# Designing a minibinder for a SocA-like Panacea domain

The chemical problem at this site was to cover exposed aromatic and aliphatic groups while satisfying the charged side chains and backbone groups around them. Burying a greasy surface usually pays, but a polar group that loses its water needs a new partner in the right place.

The target was an antitoxin SocA-like Panacea domain-containing protein, and the binder was an 85-residue minibinder. All structures and binding effects described here were predicted by computer, and none was measured in a laboratory.

Target sequence: MTTITDVAAYILQNNGTMSTMKLEKLCFYSQAQSLSKRGVPLFDEDFQAWRNGPVSPALFNLHRHLFLIHAGELDQFLPDGTPRLTDEEKTIIDVVCGQLASKTGNQLSERTHAEAPWRDARAGLSPADPCNRTIGKDSIARFYTANPVVR

Starting binder: GPTIVKLSDEEISKELERKLKIELKYLEEGDLETPYSKIQVKLFVAINILENVLSTEELSKLRPKSVELIRDPETGLVKEIILFP

Predicted starting complex, target first:
């Protein structure tokens, strides 16, 4: 079973060093692409509607003390030190990163703030309020089916 | 040695810093019950600004342990970032 750590490590391997904010958002949009285009998730781990955009606690716990993350830094958390992904899963991630990896973490975070999956999960909260509500996979699939992640 | 980056557009730096400070406040005030130090706050701001300015190759060479933000005394905007290994 592919995990968010497999996806994150693969993104770093193929795109290089980035902010940890950017990494989280690329994982979120990769999951969104899978849910909207294939009807199935890349991974089971959920995202929560944190103040700075979607964050997966499972992935965050691996990088919480970093702000810049380099290729290979997550490999130690993989069973064989390499990401376990099918070619289909790699294609989903590559399509997303091909268009979005040129954006900064701040730009991607700003985009998530304007989209229903994150905004609806934060209903009733101000921008400064902490939030650990799960962004439901159905909400993600529904929104990005109507509003594609990439062109 | 330290890495010094001069910002070429004060208006872009102002807008980006304002947004990052809002997000960083979230991290300090309620995220995960572990508050970040002032050094970590500055690094968060610096790294996310530098992501707009530096290439991936340039970023890949950075291993900062601390940072200094140099500001224009009249505007208060960050005009220079110094990263210390």
């Amino acid at each position: 079973m592919t995990t968010i750590t497999d996806v994150a490590a693969y993104i770093l391997q193929n795109n290089g060093t980035m902010s940890t904010m950017k990494l989280e958002k690329l994982c979120f949009y990769s999951q969104a692409q899978s849910l909207s285009k294939r009807g199935v998730p890349l991974f089971d781990e959920d995202f929560q509607a944190w103040r700075n955009g979607p964050v997966s606690p499972a992935l965050f716990n691996l990088h919480r003390h970093l702000f810049l993350i380099h290729a290979g830094e997550l490999d130690q958390f993989l069973p064989d030190g390499t990401p376990r992904l099918t070619d289909e899963e790699k294609t989903i991630i590559d399509v997303v990163c091909g268009q979005l990896a040129s954006k900064t973490g701040n730009q991607l975070s700003e985009r998530t703030h304007a989209e229903a999956p994150w905004r609806d999960a934060r209903a009733g909260l101000s921008p400064a309020d902490p939030c650990n509500r799960t962004i439901g996979k159905d909400s993600i699939a529904r929104f990005y089916t109507a509003n594609p992640v990439v062109r | 040695g330290p890495t010094i980056v001069k910002l070429s557009d004060e208006e872009i730096s102002k807008e980006l810093e304002r947004k990052l400070k809002i997000e960083l406040k979230y991290l300090e005030e309620g995220d995960l019950e572990t508050p970040y130090s002032k050094i970590q706050v500055k690094l968060f701001v610096a790294i996310n600004i530098l992501e707009n300015v530096l290439s991936t190759e340039e970023l890949s060479k950075l291993r900062p342990k601390s940072v200094e933000l140099i500001r224009d005394p009249e505007t208060g905007l960050v005009k220079e970032i110094i990263l210390f290994p």

## 1. N48E

N48E likely disfavored complex formation, and by a wide margin. N48, in binder helix 2, had only grazed target S19 and M21, yet with glutamate there the binder could not be placed reliably. Those light contacts do not explain so large a loss, though a longer, charged side chain may have been hard to accommodate so close to the target. The starting design remained the running best.

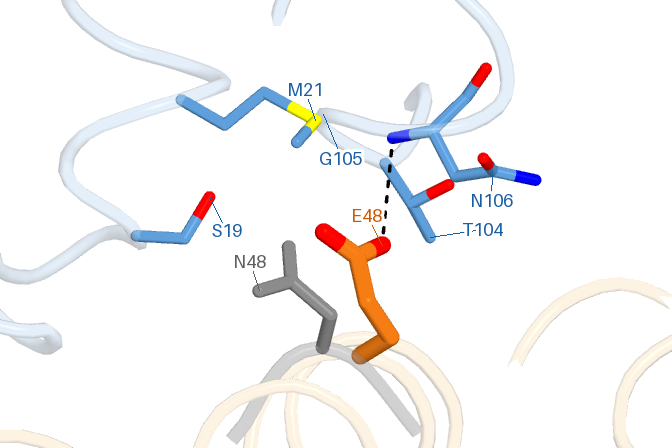
N48E near target S19, M21, T104, G105 and N106, with the old side chain in gray, the new one in orange and target residues in blue. The close-ups each come from a single predicted structure, whose polar contacts are dashed; the text counts only contacts that most of the models share.

## 2. G30W

The G30W mutant was classed as roughly affinity-neutral in the prediction. The binder's loop glycine had no stable contact with the target, whereas tryptophan rested against target W50. An aromatic contact looks attractive, but its benefit may have been offset by the loss of glycine's backbone freedom. The change was not kept.

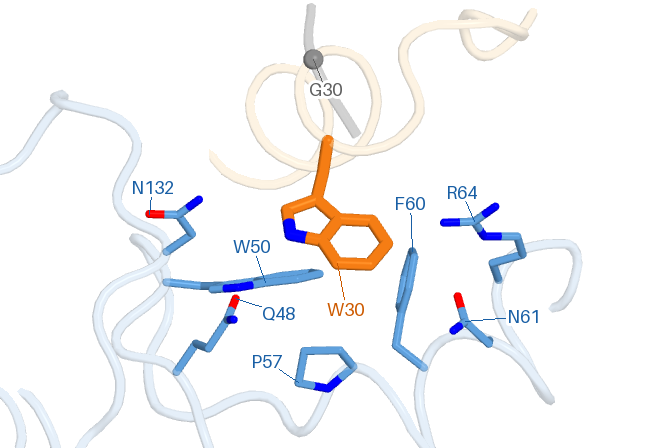
G30W near target W50, P57, F60 and R64, with the old binder laid onto the new pose.

## 3. I47Q

Consider I47Q, which sharply worsened predicted binding. From binder helix 2, I47 had nestled against target S19, F67 and L68, and the glutamine variant had no dependable binding mode. An amide probably suited this largely nonpolar patch poorly, since phenylalanine and leucine side chains cannot replace the hydrogen bonds it makes with water. I47 stayed.

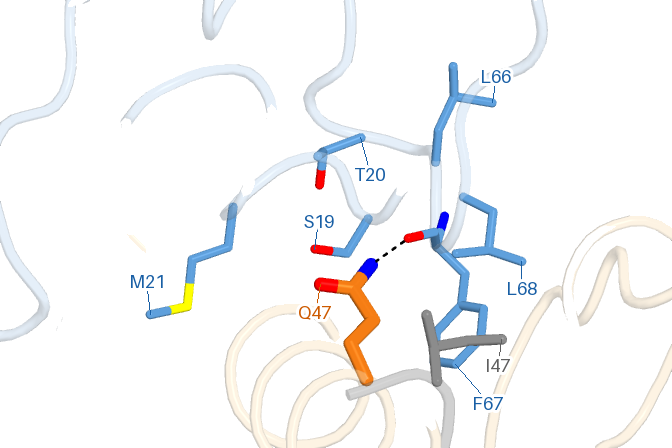
I47Q beside target S19, M21, F67 and L68.

## 4. E28L and D31E

Together, E28L and D31E likely left complex formation about where it was. Binder position 28, in helix 1, traded a glancing contact with target R51 for one with R64. In the following loop, D31 had just reached target F60, while the longer E31 lay against both W50 and F60. The extra reach, with the same negative charge at 31, brought no net benefit in this pair, and neither change was retained.

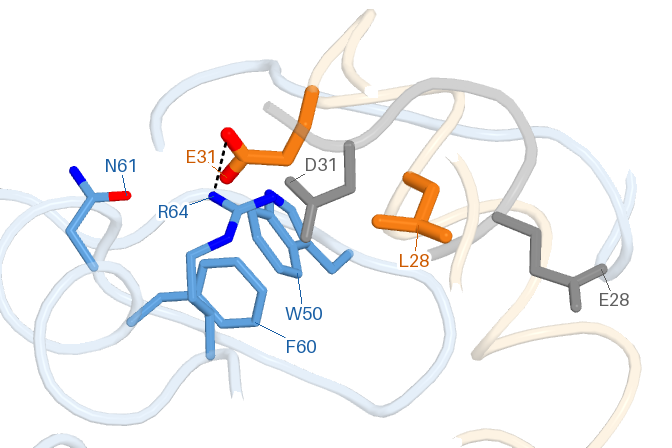
D31E and E28L near target W50, F60, N61 and R64, with the old binder laid onto the new pose.

## 5. D31K

The prediction classed D31K as affinity-enhancing, and it became the running best. This binder loop position lost its faint contact with target F60, and lysine found no lasting partner. The binder shifted, however: its I22 met target P127 and A128, and its E23 hydrogen-bonded to target N52 instead of simply leaning on it. Binder L16 and K19 gave up their packing against target N106 and E110, respectively.

No direct lysine contact explained the gain. One plausible reading is that removing a negative charge let the loop settle more comfortably near a target region containing D129.

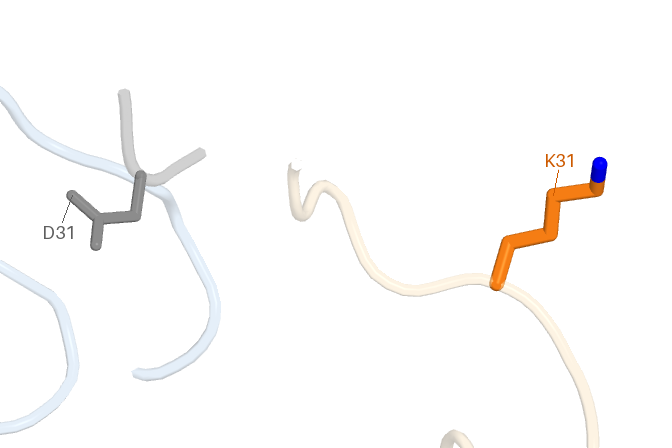
D31K with the old binder laid onto the new pose and no target residue close enough to draw.

## 6. E51R

Take E51R, which made modelled binding far worse. E51, in binder helix 2, had hydrogen-bonded to the backbone of target S19 and G105 and to the S19 side chain, while fitting against S19, K22 and T104. Arginine gave no trustworthy arrangement of the complex.

A carboxylate can accept hydrogen bonds from backbone NH groups and hydroxyls, and a nearby lysine favors its charge. Arginine is a larger, positive donor, so it presumably mismatched the site in both shape and chemistry. The change was dropped.

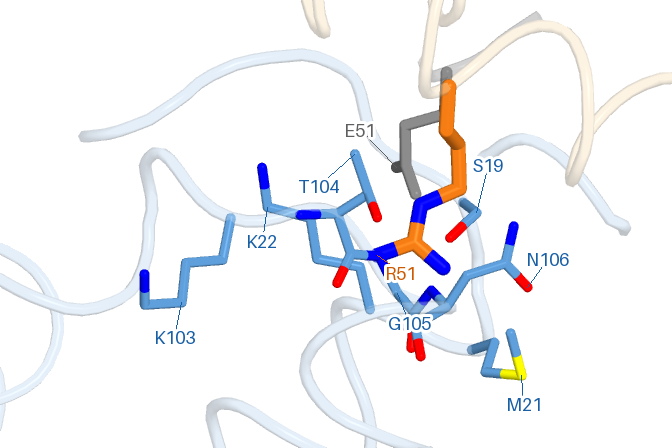
E51R among target S19, K22, T104 and G105, with the variant laid onto the earlier design's pose.

## 7. I47Y and S60Q

I47Y with S60Q likely disfavored complex formation strongly. Binder I47 had occupied the patch formed by target S19, F67 and L68, while S60, in binder helix 3, had only brushed target T17 and H70. The double mutant could not be positioned with any certainty. Tyrosine's bulky ring was the more obvious suspect, given the close fit at 47, but a contribution from S60Q could not be excluded. Both were discarded.

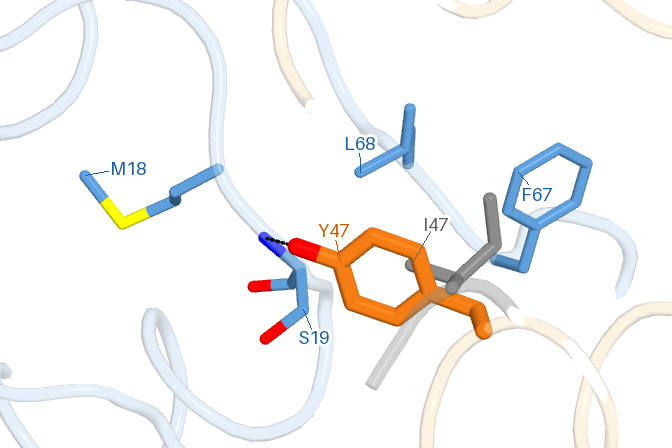
I47Y beside target M18, S19, F67 and L68.

## 8. I47L and R63F

The I47L and R63F double mutant was predicted to be strongly affinity-reducing. Leucine at binder position 47 still reached target F67 but lost S19 and L68. Binder loop residue R63 had lain against target H70 and hydrogen-bonded to it, whereas phenylalanine hardly reached it. The binder also moved, gaining a salt bridge from its E23 to target R51 but losing one from its K19 to target E110.

Leucine branches farther from the backbone than isoleucine, and phenylalanine lacks arginine's donors. Either difference could have mattered, and neither change was carried forward.

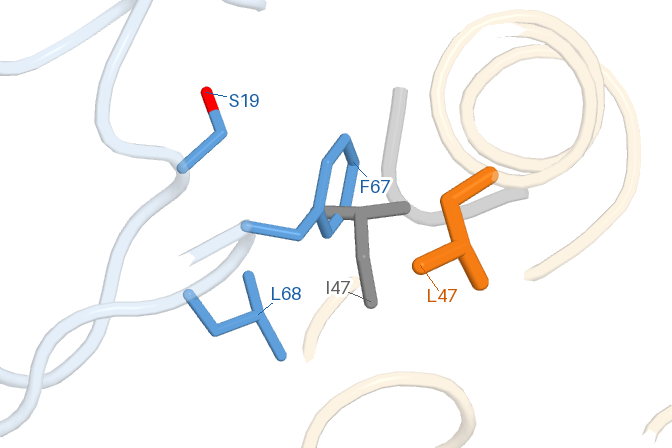
I47L with target S19, F67 and L68.

## 9. I22E and L32P

Consider I22E with L32P, which left predicted binding much the same. In binder helix 1, glutamate lost the contacts I22 had made with target P127 and A128. In the loop, L32 had rested on target R51, while proline only skimmed R51 and P130. Meanwhile, binder E23 formed a salt bridge with target R51, and binder Y26 settled against R51 and A128. These neighbors may have compensated for the losses. The running best was unchanged.

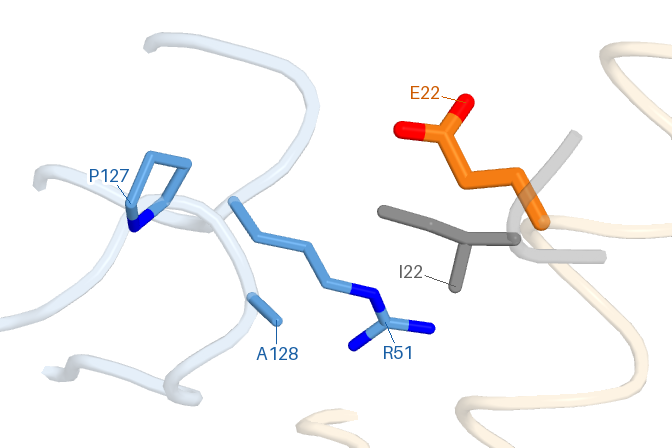
I22E near target R51, P127 and A128.

## 10. E51S

E51S likely carried a large penalty for complex formation. Serine in binder helix 2 kept none of glutamate's hydrogen bonds to target S19 and G105, nor its packing with K22 and T104. The binder shifted, and its helix 1 lost contacts with target E110, P127 and A128. Polarity alone was apparently insufficient: serine lacked both the reach and the charge of glutamate. E51 was retained.

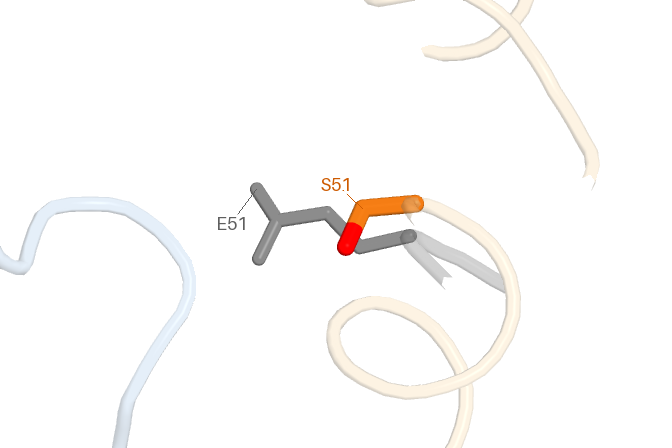
E51S with the old binder laid onto the new pose and no target residue near enough to show.

## 11. Q40L

For Q40L, the computed classification was strongly affinity-reducing. Both glutamine and leucine, in binder helix 2, lay against target F67, so that contact did not explain the result. Elsewhere, binder I22, Y36 and F44 lost contact with target P127, F60 and M21, respectively, although binder E23 gained a salt bridge to target R51. The branched leucine may have disturbed how the neighboring residues were seated. Q40 stayed.

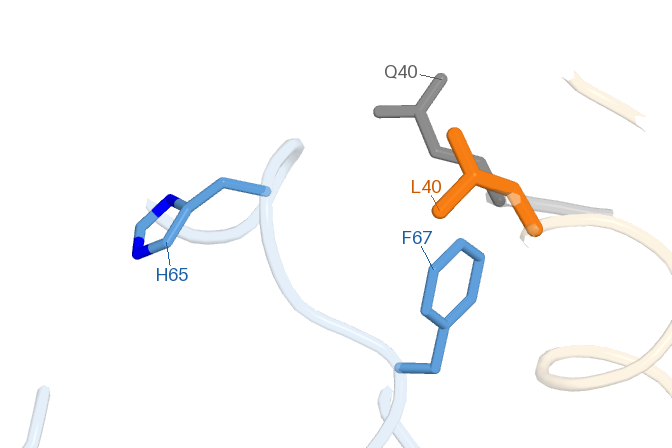
Q40L beside target H65 and F67.

## 12. E33Q

Take E33Q, which worsened predicted binding. Either residue in this binder loop sat against target P130 and used its own backbone to hydrogen-bond to target R51. Farther away, binder I22 lost target P127 and A128, while binder E23, Y26 and L62 picked up contacts. The local contacts offered no explanation, though glutamate's charge may have provided a longer-range attraction to R51. The change was not kept.

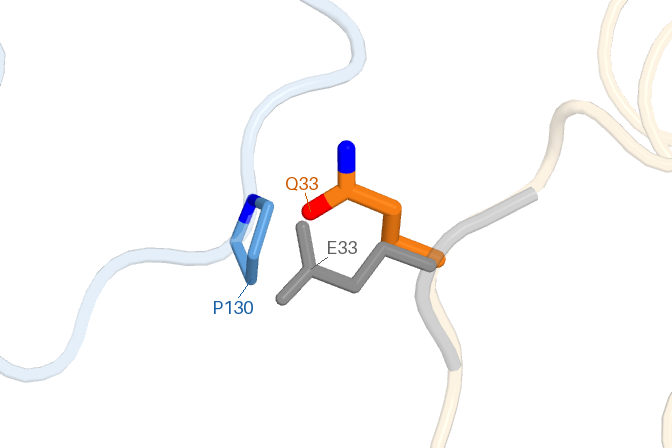
E33Q next to target P130.

## 13. E23Y and Y26A

E23Y with Y26A likely favored complex formation, and the pair joined D31K in the running best. Both positions lay in binder helix 1. Tyrosine at 23 preserved the hydrogen bond to target N52 and added packing against it. Y26 had no persistent target contact in the previous running best, and alanine only grazed target R51.

The binder's loop also engaged more closely: K31 met target P130, and E33 reached target W50 and hydrogen-bonded to the R51 backbone. Binder I22 lost target P127 and A128, and binder I47 lost target S19. Tyrosine may have covered N52 better, or alanine may have made room for the loop, but the trial could not separate their contributions.

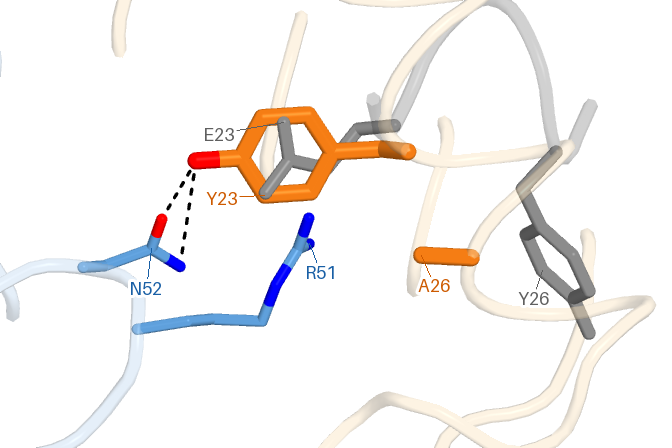
E23Y and Y26A with target R51 and N52.

## 14. K19Q and Y36W

The K19Q and Y36W mutant came out approximately affinity-neutral in the prediction. In binder helix 1, K19's salt bridge with target E110 gave way to a faint glutamine contact with N106. In the loop, tryptophan at 36 kept target F67 but lost tyrosine's contact with F60 and its hydrogen bond to the R64 backbone. Binder N48 also lost its hydrogen bonds to target S19 and N106.

These interactions were perhaps dispensable, or were balanced by a new hydrogen bond from the binder's K31 backbone to target R51 and the return of binder I47 to target S19. Neither change was adopted.

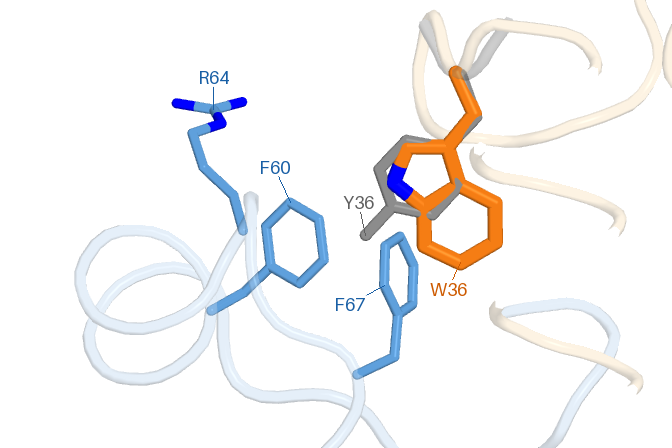
Y36W among target F60, R64 and F67.

## 15. E51L

Consider E51L, which greatly weakened predicted binding. Glutamate in binder helix 2 had tied together target S19 and G105 beside K22 and T104, and with leucine no convincing complex emerged. A hydrocarbon side chain would probably leave those polar groups without a partner. As with arginine and serine, the missing carboxylate was the simplest explanation, and the change was rejected.

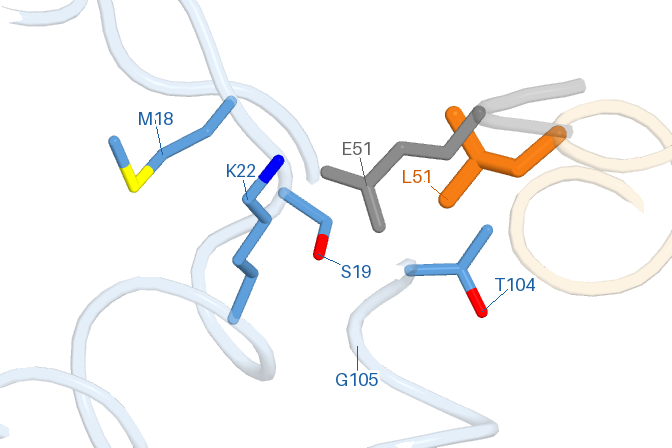
E51L among target M18, S19, K22, T104 and G105.

## 16. K31N

K31N likely left complex formation essentially unaffected. In the running best, binder loop residue K31 formed a salt bridge with target D129 and rested on P130. Asparagine kept only the P130 contact, so the salt bridge seemed to be worth little, as often happens when charges stay exposed to water. Together with the aspartate and glutamate variants, this suggested that avoiding a negative charge mattered more than supplying a positive one. K31 stayed.

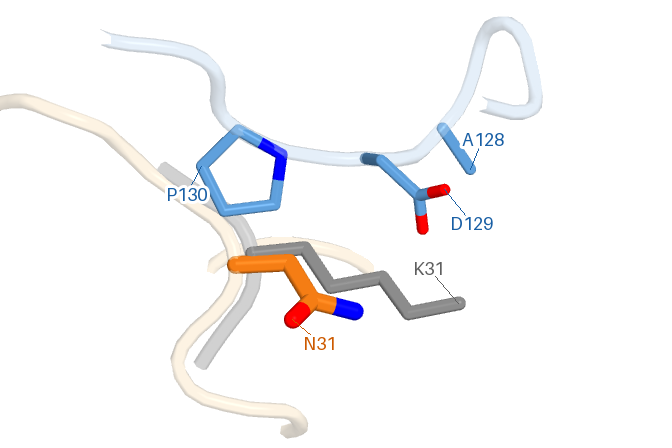
K31N near target A128, D129 and P130.

## The best design and what this target wants

The best design overall carried E23Y, Y26A and D31K, and its predicted binding was far better than that of the start, with a confidently modelled interface.

Final binder: GPTIVKLSDEEISKELERKLKIYLKALEEGKLETPYSKIQVKLFVAINILENVLSTEELSKLRPKSVELIRDPETGLVKEIILFP

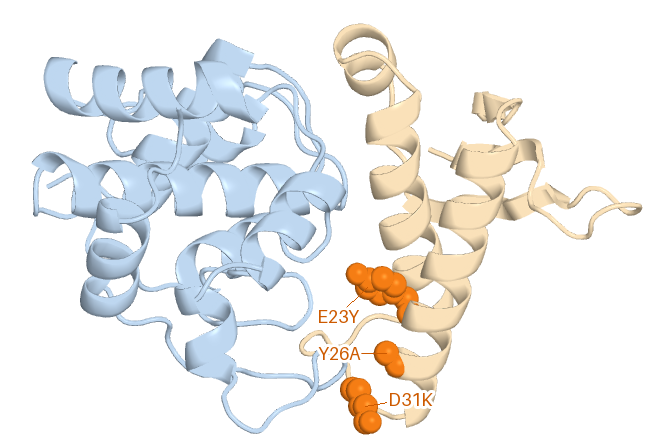
The whole final complex, with the target in pale blue, the binder in pale orange and side chains that differ from the start as orange spheres.

The predictions favored a precise fit along binder helix 2. Position 51 wanted glutamate, hydrogen-bonding to target S19 and G105 beside K22, and positive, short or greasy replacements all fared far worse. Position 47 favored isoleucine against target F67 and L68. Glutamine was very costly there, as were tyrosine and leucine in combination with other changes. The amides N48 and Q40 were also worth preserving: avoid glutamate at 48, and do not assume that leucine at 40 will help because it faces an aromatic ring.

In the binder loop facing target W50, R51 and P130, the predictions favored glutamate over glutamine at 33 and a non-acidic residue, lysine or asparagine, at 31. In helix 1, they favored tyrosine at 23, against target N52, paired with alanine at 26. Keeping binder R63 beside target H70 looked prudent, although it was never changed alone. Binder positions 19, 22, 28, 30, 32 and 36 tolerated the substitutions tried, mostly in pairs, so the predictions favored exploring there while preserving Q40, I47, N48 and E51.